# Fitting a nanobody to a restriction-modification specificity protein

How do you cover a greasy surface that has charges along its edges? Our target, a Type I restriction modification DNA specificity domain-containing protein from Bacteroidales, poses this problem. Its site spreads aromatic and aliphatic side chains across loops, strands and helices, with glutamate, lysine and arginine nearby.

Target sequence: MSEIELPFEIPSSWSLARLNAVCQLTDGLKATGKQCLLDAKYLRGKSSGTIVEQGKLVYKGDNIVLVDGENSGEVFIVPQDGYMGSTFKQLWISSSMYEPYILAFIQFYKETLRNSKKGAAIPHLNKELFYGLIIGIPPFQEQKRIVQKIELSAQLLK

Starting nanobody: QVQLQESGGGLVQAGGSLRLSCAASGRNPFFLFMGWYRQAPGKERELVATITILDDTNYADSVRGRFTIARDNAKNTVYLQMNSLNPEDTAVYYCNAGLGFASSPSGLGYWGQGTQVTVSS

Here is the predicted structure of the unmutated complex.
Amino acid sequence: MSEIELPFEIPSSWSLARLNAVCQLTDGLKATGKQCLLDAKYLRGKSSGTIVEQGKLVYKGDNIVLVDGENSGEVFIVPQDGYMGSTFKQLWISSSMYEPYILAFIQFYKETLRNSKKGAAIPHLNKELFYGLIIGIPPFQEQKRIVQKIELSAQLLK
Amino acid sequence: QVQLQESGGGLVQAGGSLRLSCAASGRNPFFLFMGWYRQAPGKERELVATITILDDTNYADSVRGRFTIARDNAKNTVYLQMNSLNPEDTAVYYCNAGLGFASSPSGLGYWGQGTQVTVSS
């Protein structure tokens, strides 16, 4: 991992990395056969779904990210096998990471961009910006505890 | 924009106590760590204490046992309880907060404006 200079001290057990060191956006593999189309409307419960004859197959539990449209940066956990919609990329996360930690990081990025005064909505996820984000990497068990604290704090702020 | 505002400084007699507070304003970021630094006249700025989002603490040797750092995540606030103060604790105390989930490399850390602590003999 490249060394990143900070204006302050961090715990010695933590490291820093650019996001591309621990996750990747991929296109998936084309497949044929009848499957449900997993587009954004369906995944939000706003449509009953459509059966299509080919597409990019993803499996229940996979992570996918919206890369086009006004909700770019939103992450979904695939609820059932199917073909991911054309506005998505598959999100690979290194097995060395606690997946919810990475997902929480990406969600924070999405919210920050939506609240930016520089633009109203980002119609397309900027892949260079996404990959260049700096993420703190504590030990695996601390990643779990950080996620728990973030989720608790979000509940208390509602 | 996130801003840090220190409070609680002032003049106190040797042996006394003060409690510094630092509140973060703006969108409720989840800072991975927060801390306090101080700078006395004619000296370099030095670390006083740090605390992580998981409440792991670290203290400079000169304050260990006398100062306590704590954070209140619901208020996005970090505190420094300073006990058994002596004149060598006189300094401007600066709050520091690092990295929410580092949404931009250019916005990774924040500093407050500082608050004066003066300990008279």

Numbering runs sequentially along each chain, without an antibody numbering scheme. All structures and outcomes here come from prediction, and none from the bench. Each step makes one mutation in the template, the best nanobody so far.

## 1. N28F

Problem: What does an aromatic ring do at this polar CDR1 position?

Solution: Predicted affinity is about the same, so the template stays. N28 has no steady partner, whereas F28 meets the target's F108 and L157, and binder F30 also reaches L157. The added contact brings no clear benefit.

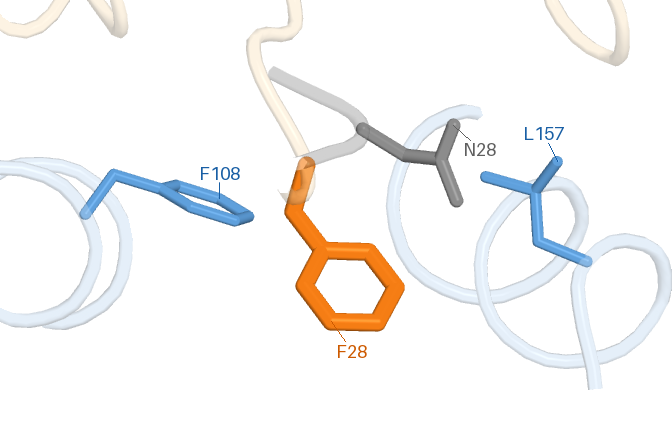
N28F near target F108 and L157, with the old binder overlaid on the new pose; close-ups show the old side chain in gray, the new in orange and target residues in blue. Here and below, any dashes link polar atoms that lie close in one sampled model; the text follows the consensus of the predictions, so the two can differ.

## 2. G109D

Problem: How does an acid fare in place of this CDR3 glycine?

Solution: Expected affinity hardly moves, and glycine stays. Unlike glycine, D109 rests against target P7 and F8, while binder N28 gains target F108. A carboxylate may gain little from such nonpolar neighbors.

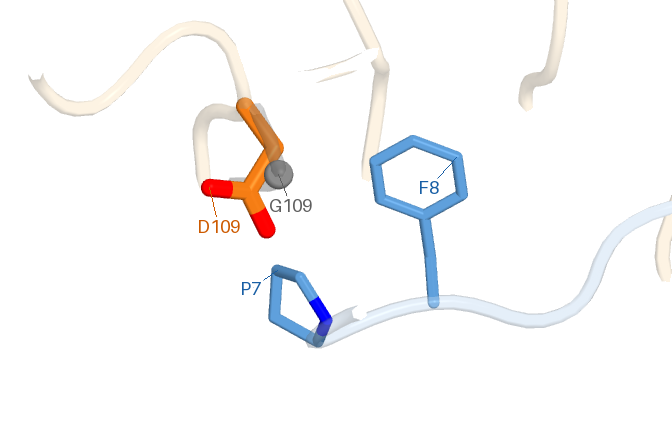
G109D with target P7 and F8.

## 3. L32H

Problem: Can histidine stand in for leucine in CDR1?

Solution: L32H is a far poorer predicted binder and is dropped. L32 lies against target W14, but with histidine the complex cannot be placed reliably. A flat, polar ring probably fits this spot less well than leucine's branched hydrocarbon.

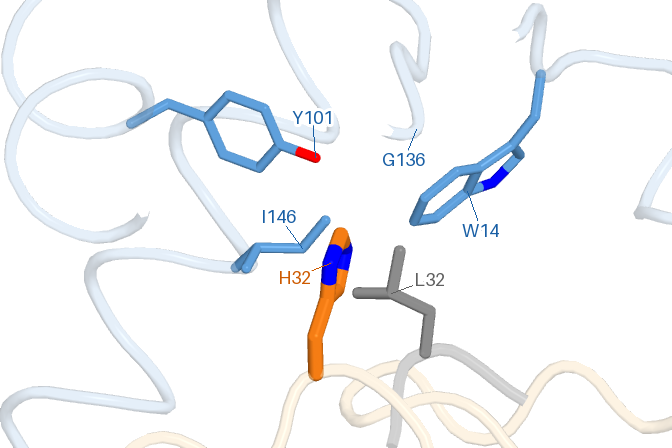
L32H with target W14, Y101, G136 and I146.

## 4. F101W

Problem: What happens when this CDR3 ring grows?

Solution: Predicted affinity is essentially unchanged, so phenylalanine remains. Binder F101 sits among the target's helical Y101, F105, F108 and I150. With tryptophan the pose shifts, and the ring meets target L6, F8, I10 and L16, trading one hydrophobic patch for another.

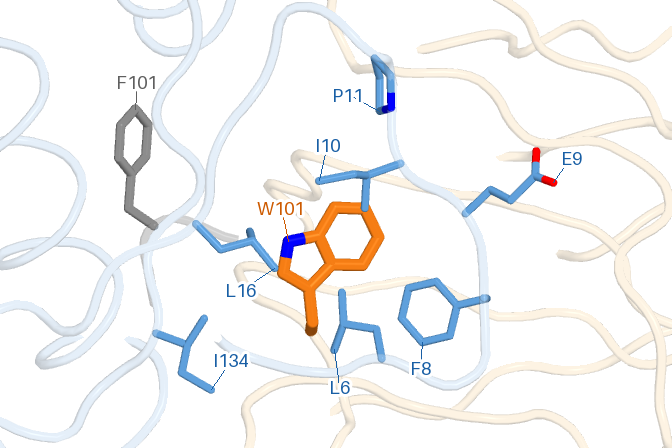
F101W with target L6, F8, E9, I10, P11, L16 and I134, the old binder overlaid on the new pose.

## 5. N58R

Problem: What does a long, positive side chain do here in CDR2?

Solution: N58R is expected to enhance affinity and becomes the template. Asparagine has no consistent partner, while arginine forms a salt bridge with target E9, the likely source of the gain. Binder N28 also picks up target F108.

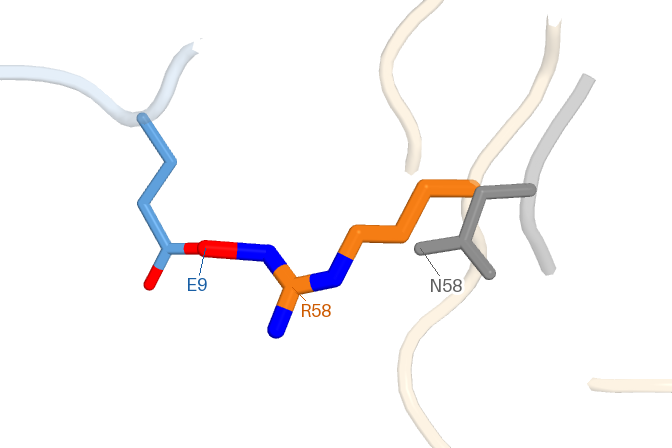
N58R with target E9.

## 6. L54R

Problem: How does arginine fare in place of CDR2's L54?

Solution: Predicted affinity is much lower, and leucine stays. L54 nestles against target E142, R145 and I146, whereas the arginine variant has no dependable pose. Despite the nearby acid, leucine probably suits the hydrocarbon parts of these residues, and target R145 may repel a positive charge.

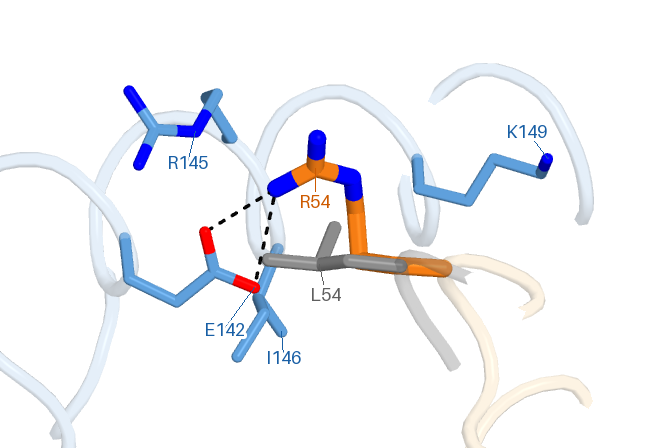
L54R with target E142, R145, I146 and K149.

## 7. L108S

Problem: What follows from making this CDR3 leucine small and polar?

Solution: L108S is expected to reduce affinity, so it is set aside. Leucine touches target L6 and F8, but serine holds no lasting contact. The pose shifts and binder F101 loses target F105, suggesting that L108 helps seat the loop.

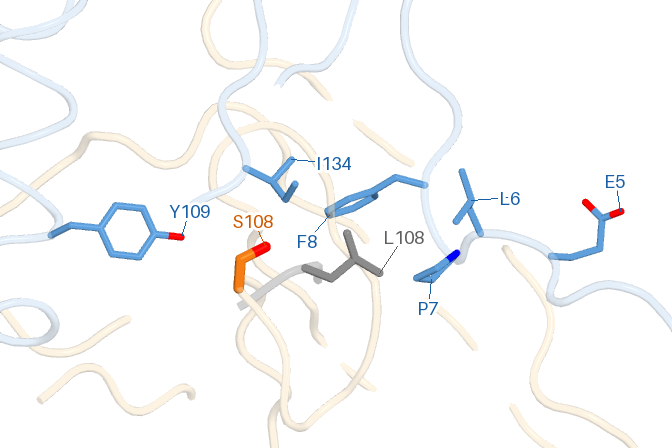
L108S with target E5, L6, P7, F8, Y109 and I134.

## 8. T52P

Problem: How does CDR2 respond to a proline?

Solution: The variant is a much poorer predicted binder, and threonine is retained. T52 leans on target W14, while proline leaves the binding pose uncertain. Proline removes a backbone NH and restricts the chain, which may distort CDR2.

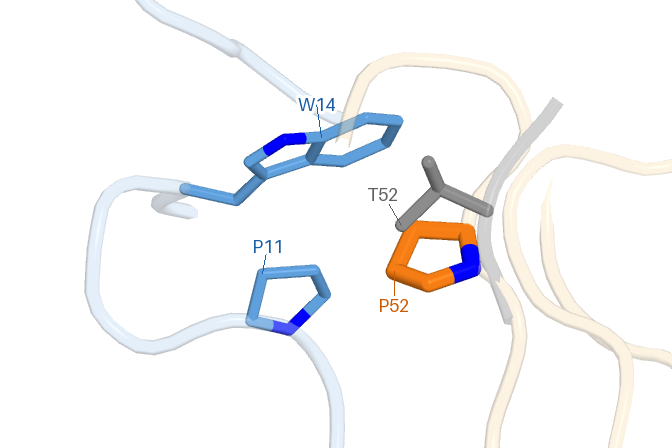
T52P with target P11 and W14, the variant overlaid on the earlier design's pose.

## 9. R58K

Problem: Are lysine and arginine interchangeable at this CDR2 position?

Solution: Predicted affinity is lower with lysine, so arginine stays. The salt bridge to target E9 dwindles to a glancing contact, and binder F30 loses target I150. Arginine's longer reach and broad guanidinium group seem to matter beyond charge alone.

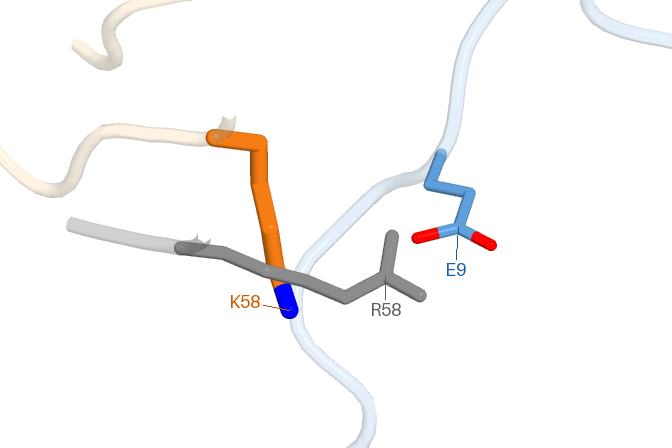
R58K with target E9.

## 10. F33I

Problem: What if this CDR1 ring becomes a smaller, branched side chain?

Solution: F33I is a far better predicted binder and is the new template. Phenylalanine touches target F8 and I10, and here isoleucine keeps only I10. However, binder L47 gains target E9, and binder L99 gains target W14. Less bulk may let the surrounding surfaces settle together.

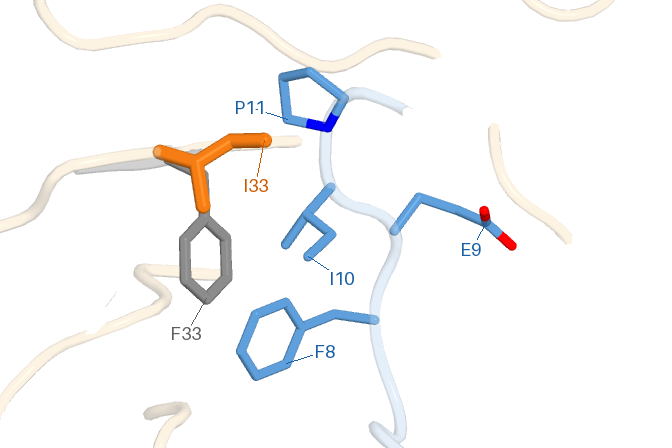
F33I with target F8, E9, I10 and P11.

## 11. G107Q

Problem: What does glutamine do in place of CDR3's G107?

Solution: Predicted affinity is higher, and the mutation joins the template. Neither residue touches the target consistently, so contacts do not explain this result. Reduced loop flexibility is one possibility.

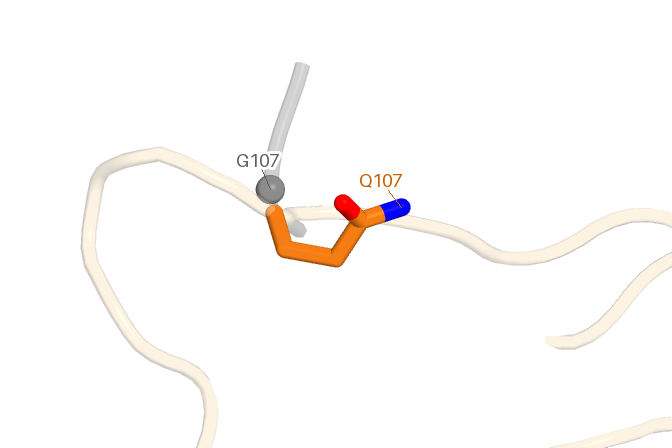
G107Q, with no target residue close enough to draw.

## 12. F101M

Problem: Can a flexible chain replace this CDR3 ring?

Solution: The two are comparable predicted binders, and the template is unchanged. Methionine keeps target F105 and F108 and adds L133, but gives up Y101, A104 and I150. Alongside F101W, this suggests that several large hydrophobic side chains can serve here.

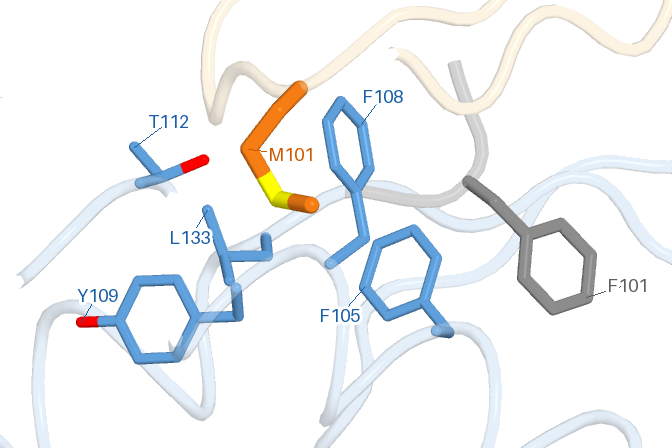
F101M with target F105, F108, Y109, T112 and L133, the old binder overlaid on the new pose.

## 13. L32V

Problem: What is the effect of shortening this CDR1 leucine by one carbon?

Solution: L32V is expected to reduce affinity sharply and is discarded. Leucine spans target W14 and I146, but valine reaches only I146. The pose shifts: binder I53 gains target K149, while binder T52 loses target W14, and binder N96 and L99 lose target F8. Taken with L32H, this implies that both shape and nonpolar character matter.

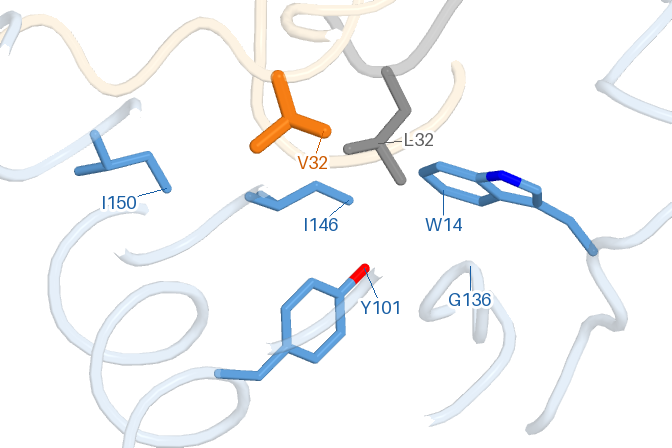
L32V with target W14, Y101, G136, I146 and I150.

## 14. L54K

Problem: What does lysine do at CDR2 position 54?

Solution: Predicted affinity falls steeply, so leucine remains. Its contacts with target E142, R145 and I146 give way to a complex with no reliable arrangement. As with arginine, a long cation seems ill suited to a spot near target R145 and K149.

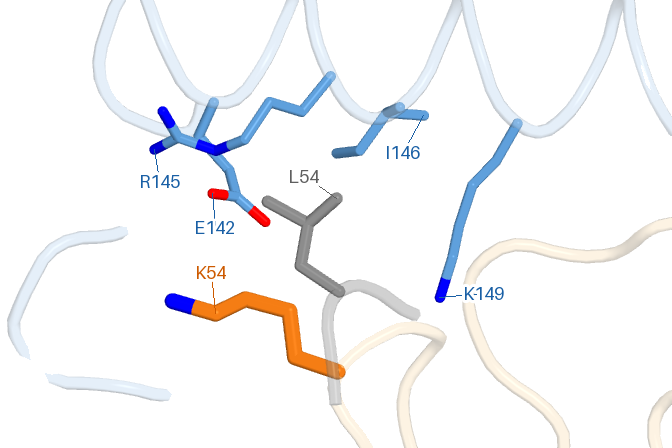
L54K with target E142, R145, I146 and K149.

## 15. L99Y

Problem: How does tyrosine compare with leucine at this CDR3 position?

Solution: L99Y is a far poorer predicted binder and is not kept. Leucine fits among target F8, W14 and L16, while tyrosine finds no stable partner, although binder L108 gains target F8. The rigid ring and its hydroxyl may not fit this hydrophobic cluster.

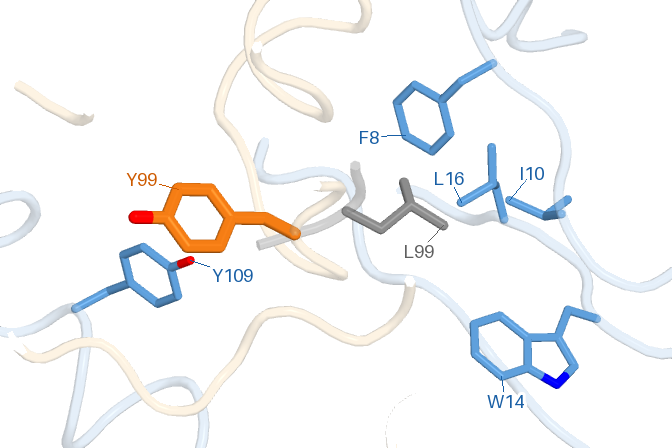
L99Y with target F8, I10, W14, L16 and Y109.

## What this target wants

The best design carries F33I, N58R and G107Q. Its predicted affinity is much higher than the starting nanobody's, and its interface is modelled with moderate confidence.

Final nanobody: QVQLQESGGGLVQAGGSLRLSCAASGRNPFFLIMGWYRQAPGKERELVATITILDDTRYADSVRGRFTIARDNAKNTVYLQMNSLNPEDTAVYYCNAGLGFASSPSQLGYWGQGTQVTVSS

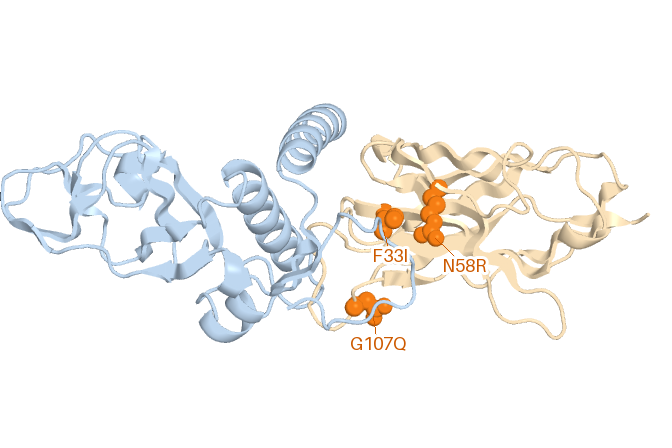
The whole final complex, with the target in pale blue, the binder in pale orange and side chains changed from the start as orange spheres.

The predictions favor branched aliphatic side chains over the target's loop and strand residues. Binder L32 covers W14, I33 meets F8 and I10 in the final model, L99 joins F8, W14 and L16, and L108 reaches L6 and I134. Binder T52 adds contact with target P11 and W14.

Against the target's helices, they favor leucine at binder position 54, beside I146, and a large hydrophobic residue at binder position 101, where phenylalanine meets F105 and F108. Binder F30 and I53 extend this surface, though neither was varied.

Among polar residues, binder R58 is preferred for pairing with target E9, and the untested binder D55 pairs with target K149. Glutamine is favored over glycine at binder position 107 for reasons that remain unclear.

In the binder, the predictions argue against histidine or valine at 32, a return to phenylalanine at 33, proline at 52, positive charge at 54, lysine at 58, tyrosine at 99 and serine at 108. Fit appears to matter more here than simply adding contacts.